The target is the E3 ubiquitin-protein ligase RNF43.

Target sequence: QKAIIRVIPLKMDPTGKLNLTLEGVFAGVAEITPAEGKLMQSHPLYLCNASDDDNLEPGFISIVKLESPRRAPRPCLSLASKARMAGERGASAVLFDITEDRAAAEQLQQPLGLTWPVVLIWGNDAEKLMEFVYKNQKAHVRIELKEPPAWPDYDAAAHHHHHHHH

Starting binder sequence: MSEAERLIREVRREMRRIRRERDAEAGIRLSERIAELMIRYKDDEEAFDKLTDLFFSLASLLIPMTGPAFIDELLREIRRGVYGGR

In silico complex, binder last:
Amino acid sequence: QKAIIRVIPLKMDPTGKLNLTLEGVFAGVAEITPAEGKLMQSHPLYLCNASDDDNLEPGFISIVKLESPRRAPRPCLSLASKARMAGERGASAVLFDITEDRAAAEQLQQPLGLTWPVVLIWGNDAEKLMEFVYKNQKAHVRIELKEPPAWPDYDAAAHHHHHHHH
Amino acid sequence: MSEAERLIREVRREMRRIRRERDAEAGIRLSERIAELMIRYKDDEEAFDKLTDLFFSLASLLIPMTGPAFIDELLREIRRGVYGGR
Repeated sequence: QKAIIRVIPLKMDPTGKLNLTLEGVFAGVAEITPAEGKLMQSHPLYLCNASDDDNLEPGFISIVKLESPRRAPRPCLSLASKARMAGERGASAVLFDITEDRAAAEQLQQPLGLTWPVVLIWGNDAEKLMEFVYKNQKAHVRIELKEPPAWPDYDAAAHHHHHHHH
Repeated sequence: MSEAERLIREVRREMRRIRRERDAEAGIRLSERIAELMIRYKDDEEAFDKLTDLFFSLASLLIPMTGPAFIDELLREIRRGVYGGR
């Protein structure tokens, strides 16, 4: 399932509005559901340590940039465990930038019943998002389904009954 | 303790109650109040950052109940009040 990631800076001055809509893929480890919140930077090593951000309000969107396995030390936890820990620490969703470790996506495909979405981004879209993260810019992030799940009986008539399919 | 810090503490307390009791109507009212406080304290960087965190935390609780349109309108009002414009 493809994801649409809308990045809505509270202040538009630094970048204008170019590249405010990004594309990714929902990972199989978690539910496919919309989410939104303040973009929160999470360094990969941060999710190994239990202590540093215990005073965060829940409802943020965690972004984690993966490093190349050739350069990075062995991480303390699997990516699935990091996705679980991020949600347990209050993240409403986790975005993994897998540009430098595309094979790591396989770790995130086996269902684990996480109730917050996990989304994979890469390439140019991930690079643009990381510019906001590196500049410590405040942005609202909204994760949407690019196309609703295809169900045999889903049609235009069902929309008239106010069904909540997001 | 500043007035902003006192108000932020009160907002956090109410948010915890709303989350615990799933009080949607109070949640809607609190989101409007947080938006007002963000505009009021736009020049207090620390207070504004904390209020922003609280706003988005509450938004993620409310969206399943209200849909995104209500939150979108509040964001437009916040942006207008904080960053100006016509």

All structures and outcomes here come from computational prediction of the binding interface, not from measurement.

## Trial 1: I63S + L75F

Which binds more strongly, the I63S + L75F variant or the starting binder? The variant is predicted to, and it becomes the running best.

On binder helix 3, I63 only grazes target E36, whereas serine hydrogen-bonds to it. On helix 4, F75 keeps the leucine's contact with target H140 and also reaches L10. A hydroxyl suits a carboxylate and a broad ring suits a nonpolar patch, so either substitution could be responsible.

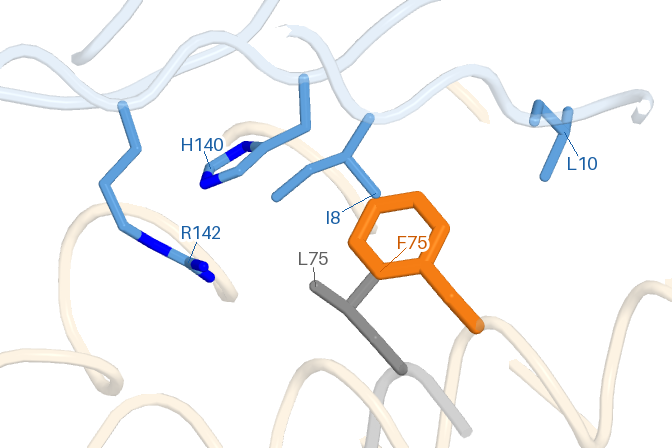
L75F near target I8, L10, H140 and R142, with the old side chain gray, the new one orange and target residues blue. The close-ups each come from a single predicted structure, whose polar contacts are dashed; some don't hold up in repeat predictions, and the text doesn't count them.

## Trial 2: L58V

Is L58V an improvement or a regression over the running best? A predicted improvement, so it is kept.

Neither side chain at this helix 3 position holds a steady contact with the target. However, binder D49, D53 and F56 gain contacts with target K138, K38 and H140, respectively. The smaller valine may act indirectly, by changing how the helix sits.

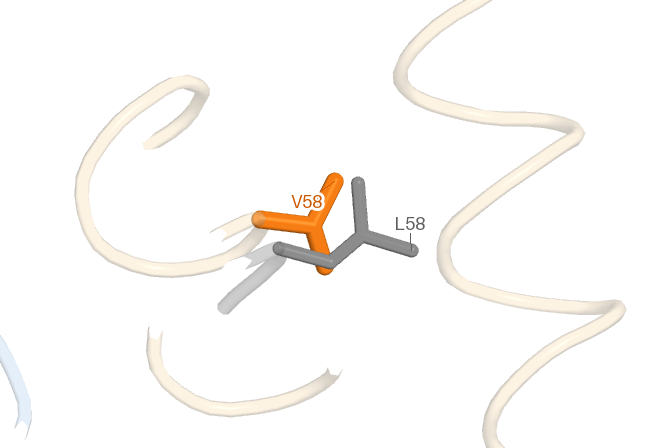
L58V, with no target residue close enough to draw.

## Trial 3: R86D

What does R86D do to binding? The prediction is a reduction, and it is dropped.

The arginine at the binder's tail brushes target M12, while aspartate makes no lasting contact. Such a small loss does not clearly explain the result.

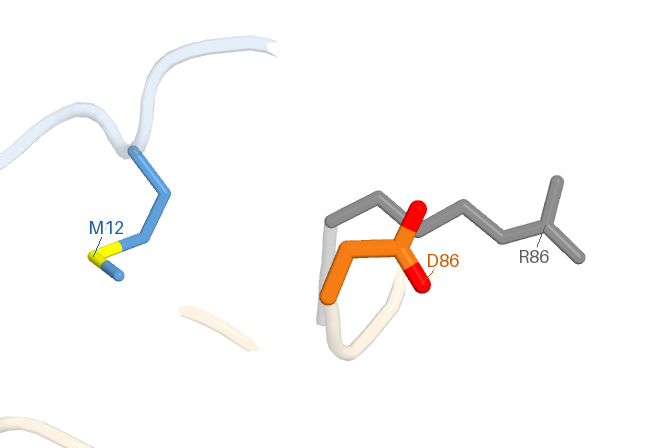
R86D beside target M12.

## Trial 4: F48V

How does F48V rank against the running best? The running best is expected to bind more strongly, and it stays.

F48, on binder helix 3, rests against target L10. Valine is also hydrophobic but apparently too short to reach. A new contact between binder R86 and target M12 does not compensate.

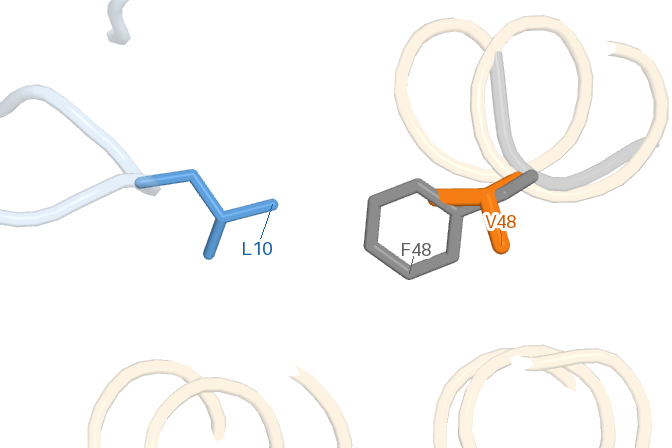
F48V beside target L10.

## Trial 5: P68K + D72Y

Is P68K + D72Y a step forward or back? A large step back in predicted binding, so the pair is discarded.

In the running best, both helix 4 residues engage target R142, P68 by packing and D72 through a salt bridge. The variant cannot be placed reliably on the target, so its contacts are unknown. Losing the acid opposite R142 is a plausible cause, but this trial cannot separate the substitutions.

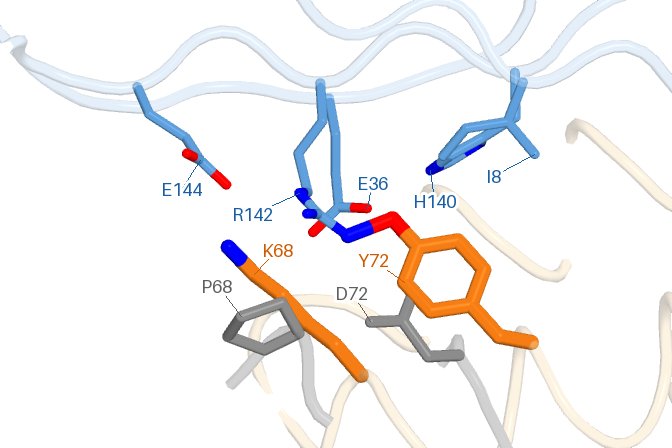
P68K + D72Y near target E36, H140, R142 and E144.

## Trial 6: R19W

What is the binding outcome of R19W? A computed improvement, which makes it the running best.

Both side chains lie against target P58 from binder helix 1, but a flat indole probably fits the proline ring better than a flexible, charged arginine does. Elsewhere, binder F56 gains contact with target L10 as F48 loses it, and binder S57 hydrogen-bonds to target K38.

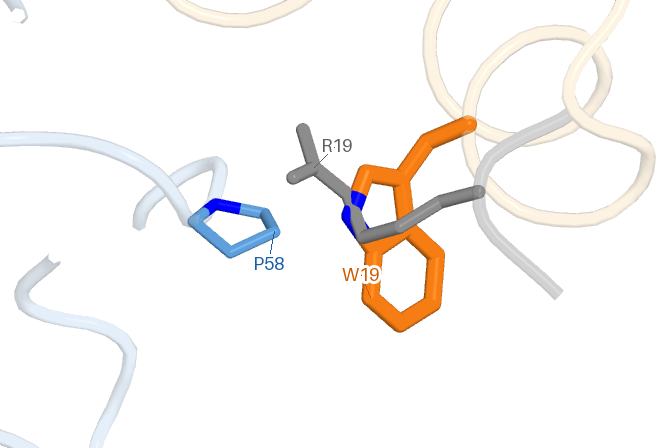
R19W beside target P58.

## Trial 7: D49S + S60G

Which is stronger, D49S + S60G or the running best? The running best, by a wide predicted margin, so it stands.

On binder helix 3, S49 loses the aspartate's salt bridge to target K138. S60 had nestled against target G37 and G59 and hydrogen-bonded to the K38 backbone; glycine makes only a backbone hydrogen bond to target S92. The binder also moves. Either loss could matter, and glycine tends to loosen helices.

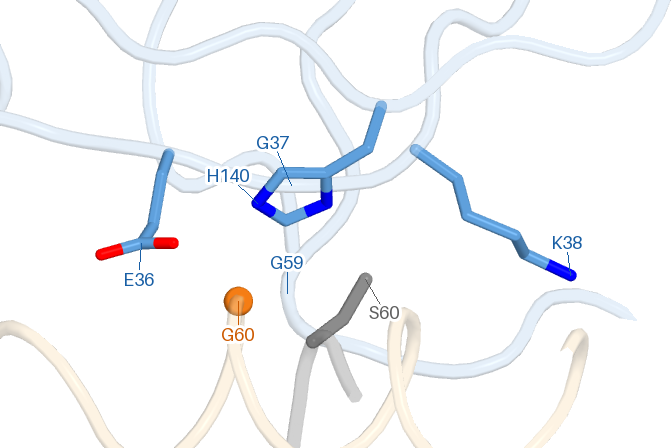
S60G near target G37, K38 and G59.

## Trial 8: Y83N

Does Y83N improve on the running best or regress? It regresses in the model and is not kept.

Y83, on binder helix 4, lies across target L10 and K11. Asparagine hardly reaches either, which suggests that this loop favors the coverage of a large ring.

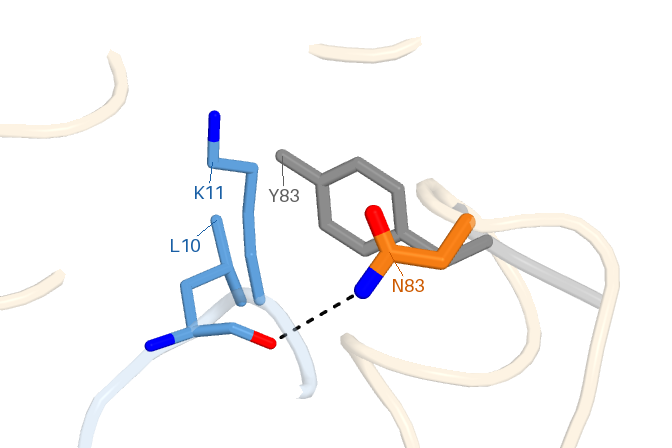
Y83N beside target L10 and K11.

## Trial 9: F56W

How does binding respond to F56W? It is predicted to weaken, so phenylalanine stays.

F56, on binder helix 3, sits among target L10, K38, K138, A139 and H140. Tryptophan touches I8, L10 and H140 instead, and the binder resettles, losing the contacts its D49, T52 and D53 make with target K138. The larger ring seems too bulky for the original fit.

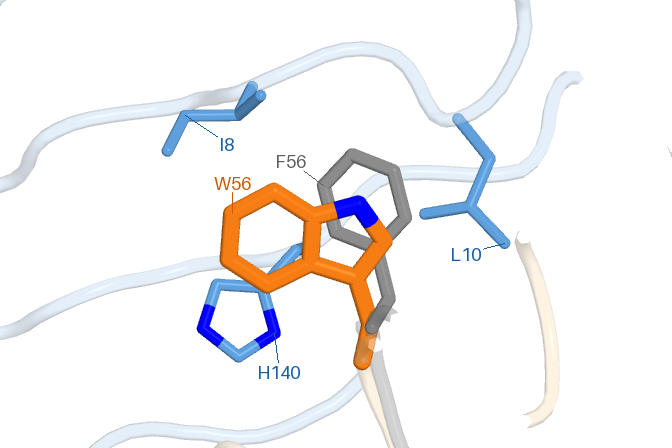
F56W near target I8, L10 and H140, with the old binder laid onto the new pose.

## Trial 10: F56S + P68N

Which ranks higher, F56S + P68N or the running best? Neither; their predicted binding looks equivalent, and the running best remains.

Binder S56 gives up much of the ring's packing but still touches target K38 and hydrogen-bonds to H140. Binder N68 stays against target R142, trading the proline's backbone hydrogen bond for a hydrogen bond to E144. The binding position changes too. A ring at 56 thus appears dispensable in this pairing, though one substitution may offset the other.

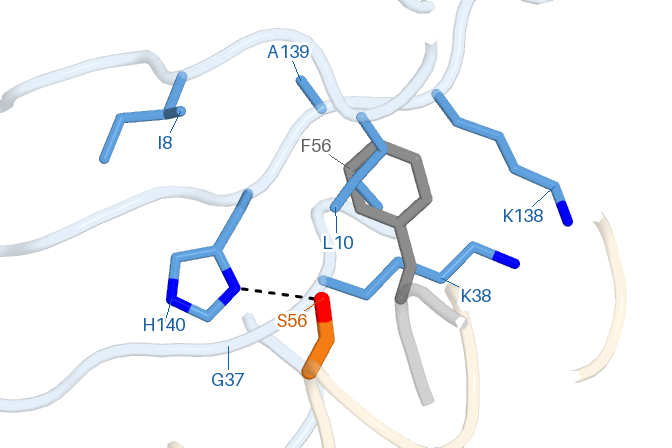
F56S near target L10, K38, K138, A139 and H140.

## Trial 11: M38F + I71H

Is M38F + I71H an advance or a setback? A large predicted setback, and neither substitution is kept.

M38, on binder helix 2, lightly touches target L10, and I71, on helix 4, leans on target H140. The variant yields no trustworthy bound arrangement. A rigid ring at 38 or a more polar residue at 71 might disturb the packing, but no contacts are available to tell.

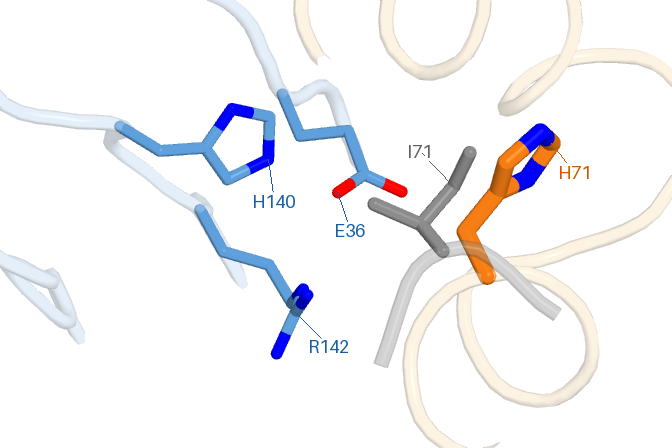
I71H near target E36, H140 and R142.

## Trial 12: R12E + I71R

What happens to binding with R12E + I71R? It falls steeply in the prediction, so the pair is dropped.

On binder helix 1, R12 just reaches target E57, while the like-charged glutamate makes no steady contact. Binder R71 exchanges packing against target H140 for a salt bridge to E36, but brings its positive charge close to R142, and the binder shifts. Both replacements of I71 accompany large losses, hinting at a nonpolar preference, though neither is tested alone.

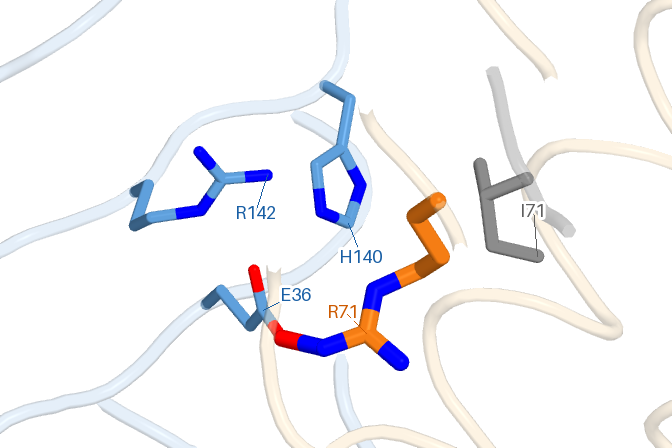
I71R near target E36, H140 and R142.

## Trial 13: L54R + R86Q

How does L54R + R86Q compare with the running best? The running best is predicted to bind far more strongly and is retained.

On binder helix 3, L54 skims target E57. Arginine forms a salt bridge there but also approaches the positive target K38. Binder Q86 touches target M12 as R86 did. Repulsion from K38 is therefore a reasonable suspect, though unproven.

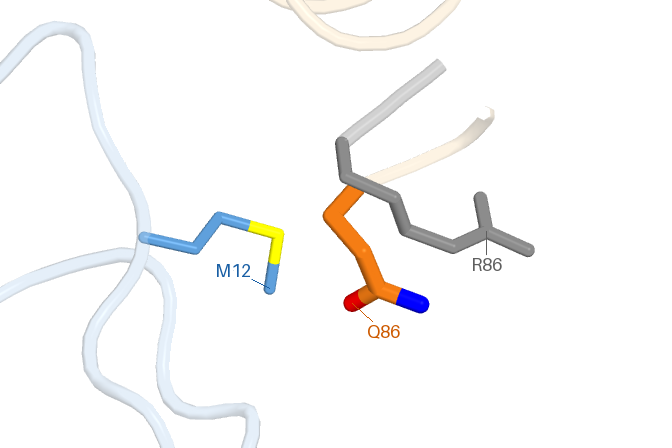
R86Q beside target M12.

## Trial 14: M15L + P68K

Is M15L + P68K an improvement or a regression? An improvement in modelled binding, and both substitutions carry forward.

On binder helix 1, L15 touches target E57 less than methionine does, while neighboring R16 gains a salt bridge to E57 and a hydrogen bond to the target's L56 backbone. Binder K68 still lies along target R142 and adds a salt bridge to E144. Either change may help. Since lysine is tolerated here, D72Y looks the likelier cause of the loss in trial 5.

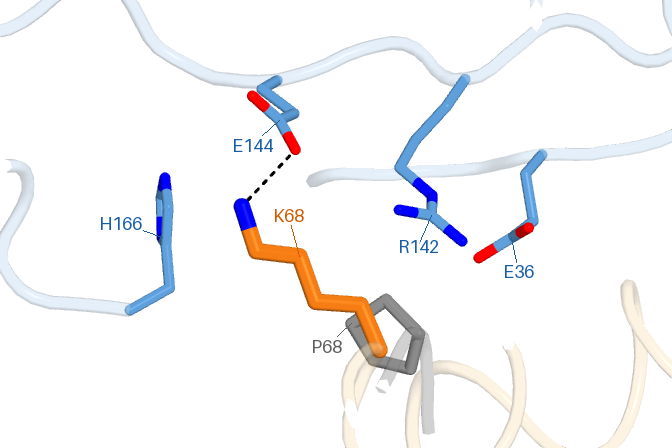
P68K near target E36, R142 and E144.

## Trial 15: T52Y

What effect does T52Y have on binding? A large predicted reduction, so threonine stays.

T52, on binder helix 3, fits against target L10 and K138. Tyrosine retains only L10, and the binder moves, with its R16 losing hold of target L56 and P58. The site probably lacks room for the ring.

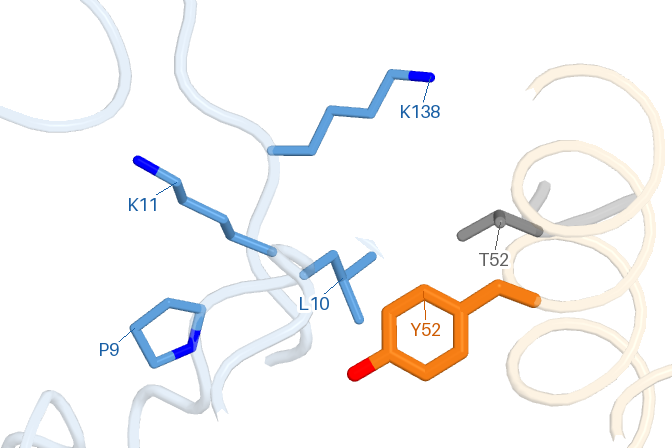
T52Y near target P9, L10, K11 and K138.

## Trial 16: R16H + S57D

Which binds better, R16H + S57D or the running best? The running best is expected to, by far, and it stands.

Binder R16 engages target L56, E57 and P58, whereas the shorter, mostly neutral histidine only hydrogen-bonds to E57. Binder D57 gains a salt bridge to target K38 but loses the serine's hydrogen bond to the P58 backbone and sits against the acidic E57. Binder R12 also loses its salt bridge to E57. A weaker grip on this loop may explain the drop, with either substitution contributing.

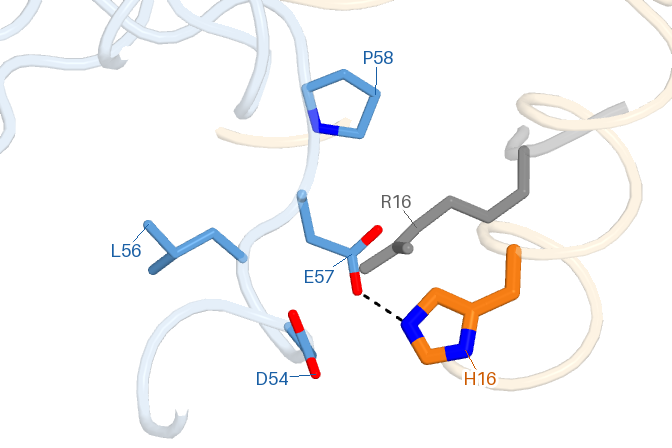
R16H near target D54, L56, E57 and P58.

## The overall best

The best design carries M15L + R19W + L58V + I63S + P68K + L75F. It is predicted to bind far better than the starting binder, with a confidently modelled interface.

Final binder sequence: MSEAERLIREVRRELRRIWRERDAEAGIRLSERIAELMIRYKDDEEAFDKLTDLFFSVASLLSPMTGKAFIDELFREIRRGVYGGR

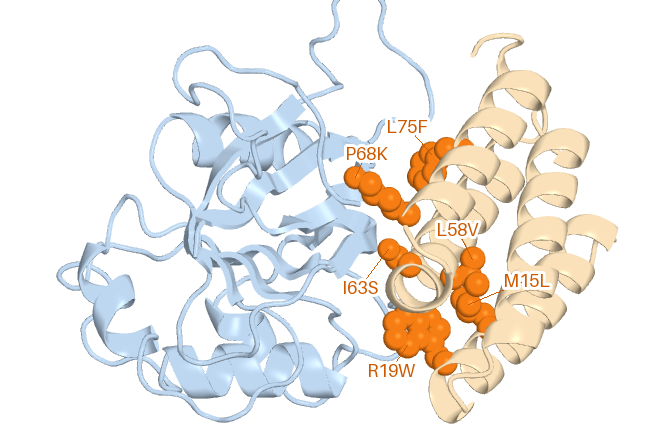
The final complex, with the target pale blue, the binder pale orange and side chains that differ from the start as orange spheres.

## What does RNF43 want from a binder?

The predictions favor aromatic cover around target L10, from binder F48, F75 and Y83, and against target P58, from binder W19. Binder T52 and F56 fill the space near target K138 and H140, where larger rings fare worse.

The favored design also matches charges. Binder R12 and R16 face target E57, D49 and D53 face the K38 and K138 lysines, D72 faces R142, and K68 faces E144. Binder serines 57, 60 and 63 supply hydrogen bonds around target P58, G59 and E36. Much of this support comes from paired substitutions, so individual contributions remain uncertain.

The predictions argue against shrinking F48 or Y83, adding bulk at 52 or 56, and placing an acid at 86. More tentatively, they disfavor removing established salt bridges, or adding one that brings a like charge near target K38, E57 or R142.